# Edits to a nanobody against a Vibrio DUF3024 protein

The starting design is a 118-residue nanobody that sits against strands and nearby helix and loop residues of a DUF3024 domain-containing protein from Vibrio. All structures and binding effects described here are predicted rather than measured.

Target: MISELEWRRITKRAEELCHYRNESVPVAQGKACFDFGETHVVFSKAVFSVDSMHCSHMYDVAKLIFYKDKREWRLFVRRLSTNNEQPEWKPHTSTPRSQDPIQLIELIEKDKEECIWV

Starting design: EVKLVESGGGLVQPGGSLRLSCAASGFTFSINEMGWYRQTPGKQRDLVADIDNDGNTHYGDSVKGRFTISRDNTKNTVYLQMNSLKPEDTAVYYCAAENYNPFGESYWGQGTQVTVSS

Co-folded model of the target and the binder:
């Protein structure tokens, strides 16, 4: 079970990620946001039209999913396909799982492999 | 009627080899990852190996270099070649399958016993 205190740590770190990213990236290139449920956190990118400030497209870039039967968090990233408008999800290649979800959020923020926020 | 059926377990002497198979059937959706976990009495399940649709693999530290996971996507079947078996490899081996369920649930087989003893 994910405790209320652990959820507050997770959501605070996710808010920090989105805040720092949005301060360094122009809105025209997309705004970072996240949402969460009972067992997951989803990071998304909101893309705005050039001639208006309304969101024209929003898509998920990373998912953290808690697996209760394994007692671990898993990081999934979006597979990009130029021939398929239905994106597929894959485990993060170098760090697909962790007991500490904050470690995985830091990986999403740093995006050293440049495979998440593209 | 989602089903994972393991086979290939048994009794083997130290230094011996076994090959485990797991066939998945009854799925109406894609399986994104398959793998093996093992469990000894009184302990949590430990990752042995997993493999995704792209062929990316991950191994537990204690089996690297000795075990090899492979997958036949046309049959939804995963294999575990276990070489240089040690008494510490004695466990029930479980096949697992993932469809990246946002509820964090995995599909599991019934398990097959592997015993490494003189």
């Amino acid at each position: 079970m994910i405790s209320e205190l652990e959820w507050r740590r997770i959501t605070k770190r996710a808010e920090e990620l989105c805040h720092y990213r949005n301060e360094s990236v122009p809105v025209a290139q997309g705004k970072a946001c996240f949402d969460f449920g009972e067992t997951h956190v989803v990071f998304s990118k909101a893309v705005f039209s050039v001639d208006s400030m309304h969101c024209s497209h929003m898509y998920d870039v990373a998912k953290l999913i808690f697996y209760k039967d394994k007692r671990e968090w898993r990081l999934f990233v979006r597979r990009l396909s130029t021939n398929n408008e239905q994106p597929e999800w894959k485990p993060h290649t170098s760090t697909p799982r962790s007991q500490d979800p904050i470690q995985l959020i830091e990986l999403i923020e740093k995006d050293k492999e440049e495979c998440i926020w593209v | 009627e989602v089903k994972l059926v393991e086979s290939g377990g048994g009794l083997v002497q130290p230094g011996g080899s076994l090959r485990l198979s797991c066939a998945a059937s009854g799925f109406t959706f894609s399986i994104n990852e398959m793998g093996w976990y093992r469990q000894t009495p009184g302990k949590q399940r430990d990752l042995v190996a997993d493999i995704d649709n792209d062929g990316n693999t991950h191994y537990g530290d204690s089996v690297k270099g000795r075990f090899t996971i492979s997958r036949d996507n046309t049959k939804n079947t995963v294999y575990l070649q276990m070489n240089s078996l040690k008494p510490e490899d004695t466990a029930v081996y479980y096949c697992a399958a993932e469809n990246y369920n946002p509820f964090g649930e995995s599909y599991w087989g019934q398990g097959t016993q592997v015993t490494v003893s003189s």

Numbering runs sequentially along each chain, not by an antibody scheme. Binder Glu33 (CDR1), Asp50 and Asp54 (CDR2) and Glu98 (CDR3) form salt bridges across a basic target surface comprising Lys70, Arg74, Arg79 and Arg97. Binder Tyr100 rests on target Phe76 and Pro91, and framework Tyr37, Gln44 and Trp108 also make contact.

Each trial edits the baseline, the best design so far. Edited residues always belong to the binder, and their contact partners to the target.

1. The first trial changes aspartate 52 to leucine, histidine 58 to tyrosine and glutamate 98 to aspartate. Asp52 has no stable partner, His58 touches Pro96, and Glu98 engages Tyr67, Lys70 and Arg74. Predicted affinity is lower. No reliable pose emerges, leaving the cause unclear.

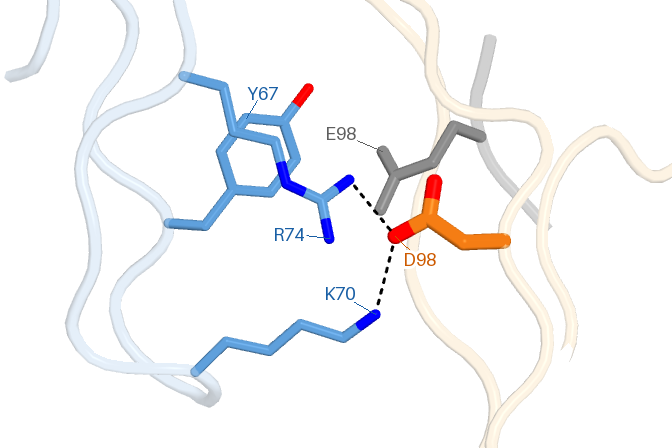
Glutamate 98 to aspartate, with the old side chain gray, the new one orange, and target Tyr67, Lys70 and Arg74 blue. These views use one predicted model apiece and draw its polar contacts as dashes; the text goes by what most predictions agree on, which may be fewer bonds.

2. This trial changes asparagine 53 to aspartate in CDR2 and glycine 104 to histidine in CDR3. Asn53 lacks lasting contacts, while Gly104 grazes Thr39 and Ile65 through Asp69. Computed binding goes up sharply, and both edits enter the baseline. In a shifted pose, His104 hydrogen-bonds to Lys63 and lies against Ile65 and Phe76, and framework Arg45 and Asp46 engage target Arg71. Histidine may fill space that glycine leaves empty, though Asp53, still unpartnered, could help through its charge.

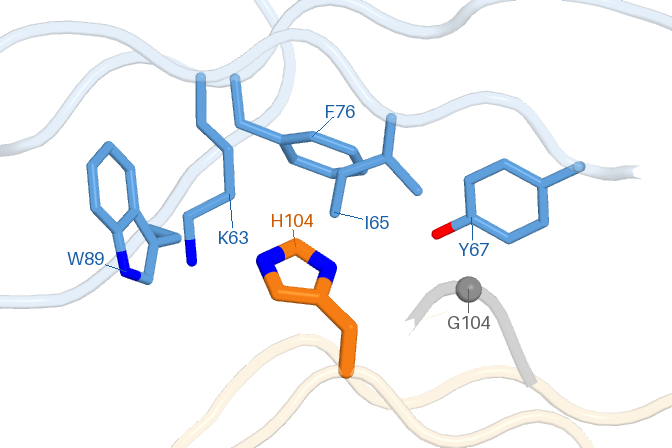
Glycine 104 to histidine near target Lys63, Ile65 and Phe76, with the old binder overlaid on the new pose.

3. The edits are isoleucine 31 to asparagine in CDR1 and proline 102 to serine in CDR3, both at positions without steady contacts. Predicted affinity is much lower. Asn31 hydrogen-bonds to Lys90, but the pose moves and binder His104 loses target Lys63. Altered loop shape may cost more than the new bond supplies.

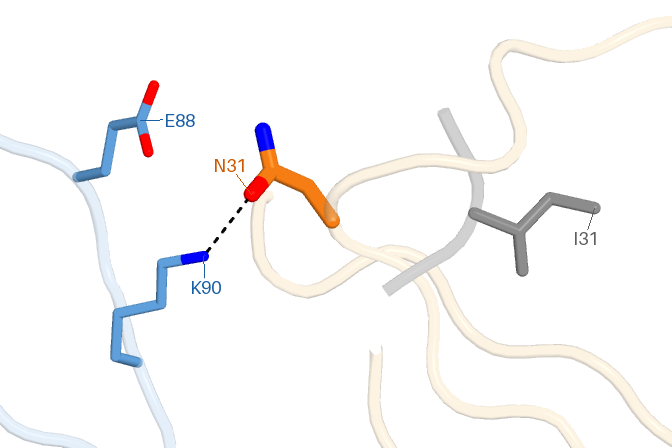
Isoleucine 31 to asparagine near target Glu88 and Lys90, with the binders overlaid.

4. Isoleucine 31 to asparagine now accompanies glutamate 98 to aspartate. Ile31 has no regular partner, whereas Glu98 touches Tyr67 and forms a salt bridge with Lys70. The pair is computed to be strongly unfavorable. Without a dependable pose, neither edit can be singled out.

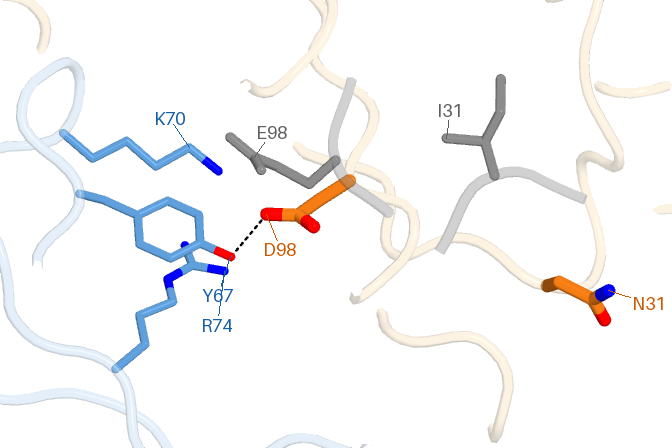
Glutamate 98 to aspartate and isoleucine 31 to asparagine, with target Tyr67, Lys70 and Arg74.

5. Within CDR3, the edits are asparagine 99 to threonine and histidine 104 to glycine. Only His104 has steady contacts, with Lys63, Ile65 and Phe76. Computed binding goes down steeply. The pose is uncertain, but losing histidine's packing without compensation is a plausible cause.

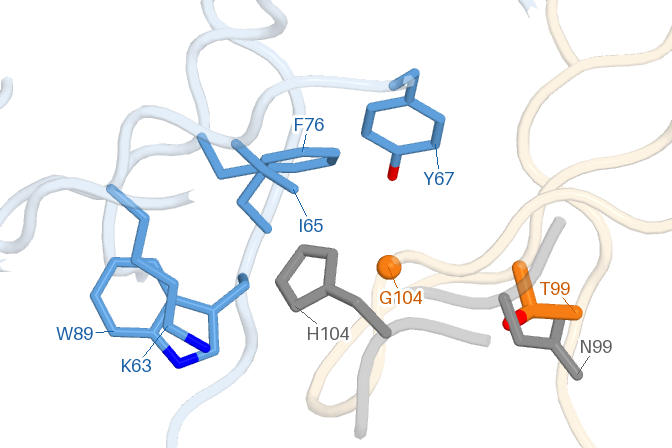
Histidine 104 to glycine and asparagine 99 to threonine, with target Lys63, Ile65 and Phe76.

6. This trial combines serine 30 to arginine, isoleucine 31 to asparagine and glutamate 98 to aspartate. The two CDR1 residues lack stable contacts, and Glu98 meets Tyr67 and Lys70. The set is expected to reduce affinity greatly. No clear pose results, and arginine evidently fails to rescue the edits of trial 4.

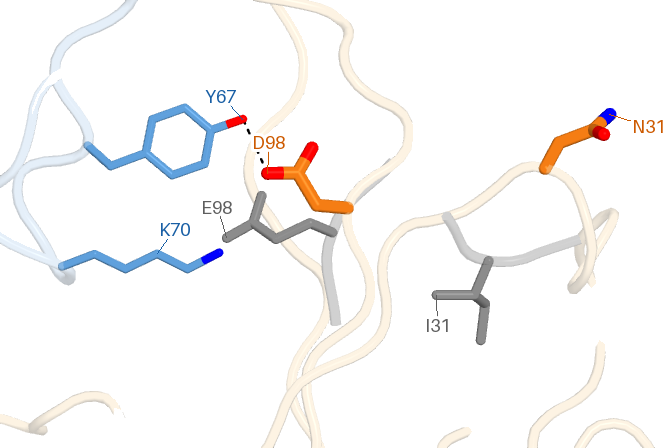
Glutamate 98 to aspartate and isoleucine 31 to asparagine, with target Tyr67 and Lys70.

7. The edits are aspartate 50 to isoleucine and tyrosine 100 to glutamine. Asp50 pairs with Arg74 and Arg97, and Tyr100 lies on Phe76 and Pro91. Predicted affinity is far lower. The binder cannot be placed reliably, plausibly because isoleucine cannot form salt bridges and glutamine lacks a ring for broad packing.

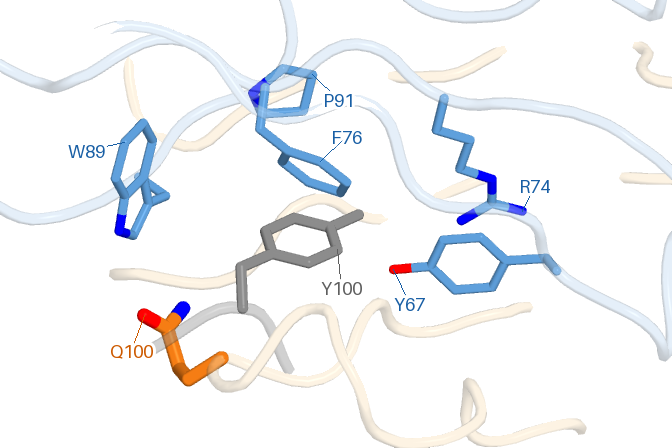
Tyrosine 100 to glutamine, with target Phe76, Trp89 and Pro91.

8. Serine 30 to arginine joins proline 102 to serine, replacing two residues without lasting contacts. Computed binding is essentially unchanged, and the baseline stays. Arg30 approaches the like-charged Lys90. Target Lys63 loses binder His104 but gains a bond to the binder's Tyr100 backbone, so gains and losses may cancel. Comparison with trial 3 suggests that Asn31 is the liability there.

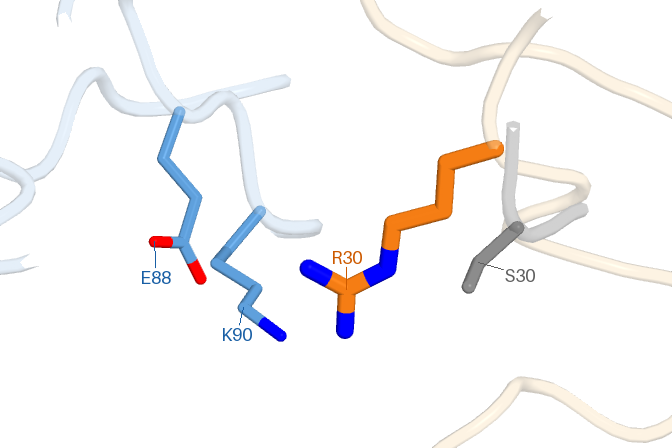
Serine 30 to arginine near target Glu88 and Lys90, with the binders overlaid.

9. This trial changes aspartate 52 to leucine and histidine 104 to glycine. Asp52 has no steady partner, while His104 meets Lys63, Ile65 and Phe76. The combination is computed to be highly unfavorable. The pose is unresolved, though lost packing and reduced negative charge could both contribute.

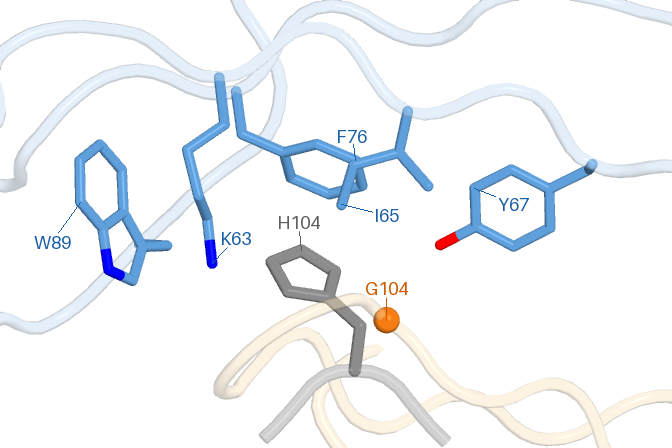
Histidine 104 to glycine, with target Lys63, Ile65 and Phe76.

10. The edits are asparagine 101 to lysine and histidine 104 to leucine. Asn101 touches Glu88 and hydrogen-bonds to the Trp89 backbone, and His104 bonds to Lys63. Computed binding goes down markedly. No trustworthy pose is found. Leucine cannot keep histidine's hydrogen bond, and lysine may be repelled by the largely basic surface.

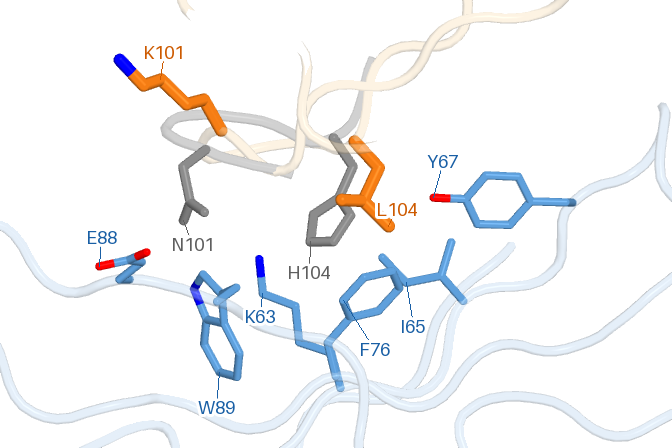
Histidine 104 to leucine and asparagine 101 to lysine, with target Lys63, Glu88 and Trp89.

11. This trial combines histidine 58 to tyrosine, glutamate 98 to aspartate and histidine 104 to glycine. His58 bonds to Arg97, Glu98 meets Tyr67 and Lys70, and His104 contacts Lys63, Ile65 and Phe76. Predicted affinity is much lower. In a shifted pose, Tyr58 rests on Pro96 and Arg97, Asp98 keeps only the Lys70 salt bridge, and Gly104 merely skims the target. Reduced CDR3 packing is a possible cause.

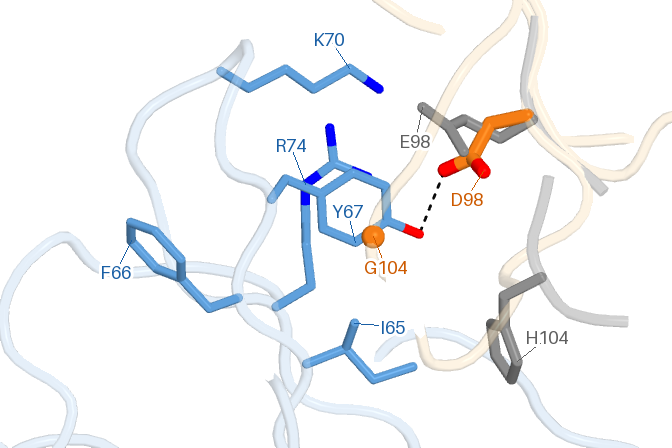
Histidine 104 to glycine and glutamate 98 to aspartate, overlaid near target Ile65, Tyr67 and Lys70.

12. This trial combines histidine 58 to tyrosine, proline 102 to serine and histidine 104 to glycine. His58 bonds to Arg97 and His104 to Lys63, while Pro102 is unpartnered. The edits are expected to enhance affinity, and all three enter the baseline. Tyr58 covers Pro96 and Arg97, Ser102 makes a backbone hydrogen bond with Lys63, and binder Asp54 gains a salt bridge to target Lys90. Gly104 again makes little contact. The contrast with trial 11 points to keeping Glu98, replacing the rigid proline, or both.

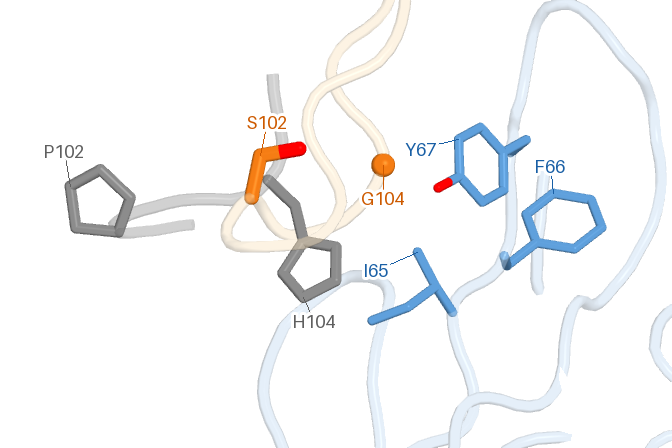
Histidine 104 to glycine and proline 102 to serine, overlaid near target Ile65, Phe66 and Tyr67.

13. The edits are isoleucine 31 to asparagine, glutamate 98 to aspartate and phenylalanine 103 to proline. Ile31 has no stable contact, Glu98 meets Tyr67 and Lys70, and Phe103 touches His40 and Ile65, with a backbone bond to Thr39. Computed binding goes down sharply. Asn31 is unpartnered, Asp98 keeps its contacts and adds Arg74, and Pro103 lies on Ile65 and Phe76 without the Thr39 bond. Proline, which lacks a backbone NH, may distort the loop, though Asn31 also remains suspect.

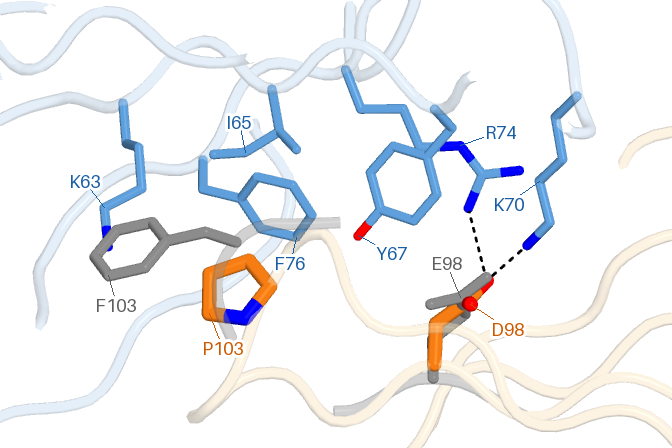
Phenylalanine 103 to proline and glutamate 98 to aspartate, overlaid near target Ile65, Lys70, Arg74 and Phe76.

14. Glutamate 98 to aspartate accompanies serine 106 to threonine in CDR3. Glu98 engages Tyr67 and Lys70, which Ser106 only brushes. Predicted affinity is about the same, so neither edit is kept. Asp98 retains the salt bridge, and Thr106 settles against Lys70 as binder Trp108 loses that contact. The shorter acid appears tolerable here, perhaps helped by threonine's extra methyl group.

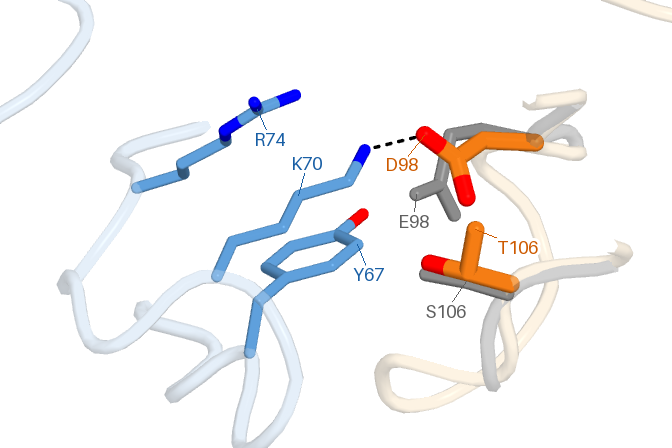
Glutamate 98 to aspartate and serine 106 to threonine, with target Tyr67, Lys70 and Arg74.

15. This trial changes asparagine 99 to aspartate, serine 102 to glutamate and phenylalanine 103 to leucine. Asn99 lacks a partner, Ser102 bonds to Lys63, and Phe103 meets Thr39, His40 and Ile65. Computed binding holds roughly level, and the baseline stays. Neither acid finds a firm contact, while Leu103 preserves the Thr39 backbone bond and His40 packing, suggesting that an aromatic ring is dispensable here.

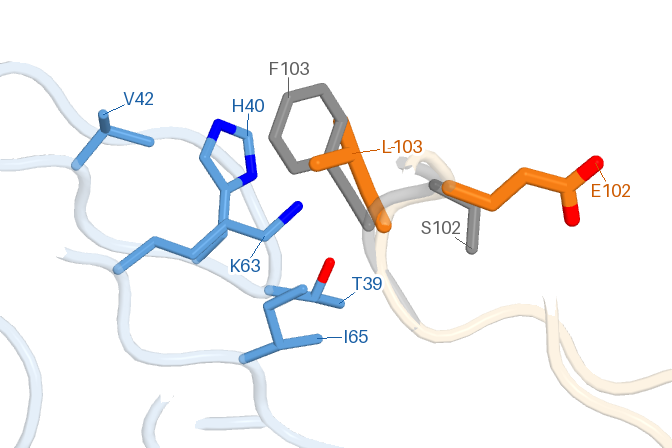
Phenylalanine 103 to leucine and serine 102 to glutamate, with target Thr39, His40, Lys63 and Ile65.

16. The edits are aspartate 50 to glutamine, tyrosine 58 to isoleucine and asparagine 101 to glutamine. Asp50 pairs with Arg74 and Arg97, Tyr58 covers Pro96 and Arg97, and Asn101 grazes Lys63 and Trp89. The set is computed to be strongly unfavorable. Gln50 offers only hydrogen bonding to Arg97, which Ile58 scarcely reaches. Lost charge pairing and packing probably outweigh Gln101's new bond to the Trp89 backbone.

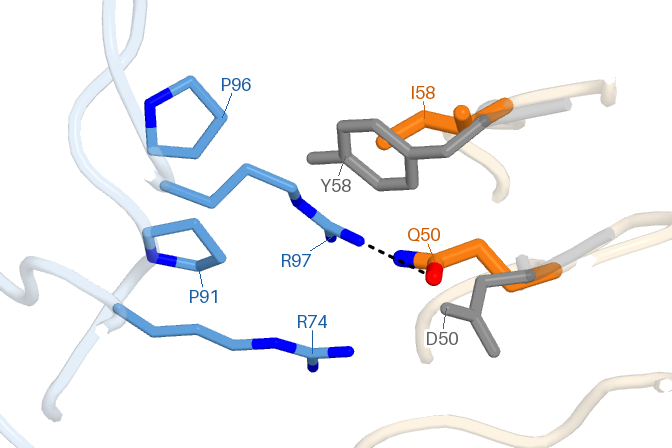
Aspartate 50 to glutamine and tyrosine 58 to isoleucine, with target Arg74, Pro96 and Arg97.

The best design comes from trial 12, with predicted affinity far higher than at the start. It carries Asp53, Tyr58 and Ser102, with position 104 back to glycine. In its confidently modelled interface, binder Asp53 and Asp54 both pair with target Lys90.

Final design: EVKLVESGGGLVQPGGSLRLSCAASGFTFSINEMGWYRQTPGKQRDLVADIDDDGNTYYGDSVKGRFTISRDNTKNTVYLQMNSLKPEDTAVYYCAAENYNSFGESYWGQGTQVTVSS

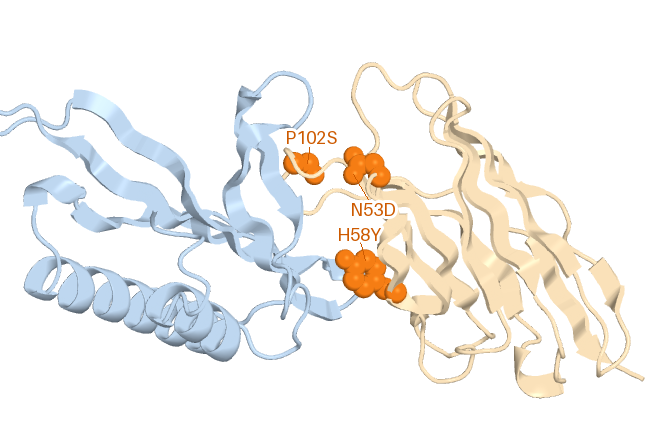
The final complex, with the target pale blue, the binder pale orange, and side chains that differ from the start as orange spheres.

The predictions favor a binder that meets this basic surface with acids: Glu33 and Asp50 at target Arg74 and Arg97, Asp46 at Arg71, Asp53 and Asp54 at Lys90, and Glu98 at Lys70. They also favor aromatic packing, with binder Tyr58 on target Pro96 and Arg97, Tyr100 on Phe76, Trp89 and Pro91, and Trp108 on Asp69 and Lys70. The best CDR3 makes backbone bonds to target Lys63 and Thr39, and either phenylalanine or leucine appears to serve at binder position 103.

Because edits come in groups, the cautions are inferences. The predictions argue against removing the binder's Asp50 charge or Tyr100 ring, and against Asn31, Leu52, Lys101, Pro103 or Leu104. Asp98 appears only in neutral or unfavorable combinations, and giving up His104 is favorable only alongside Tyr58 and Ser102.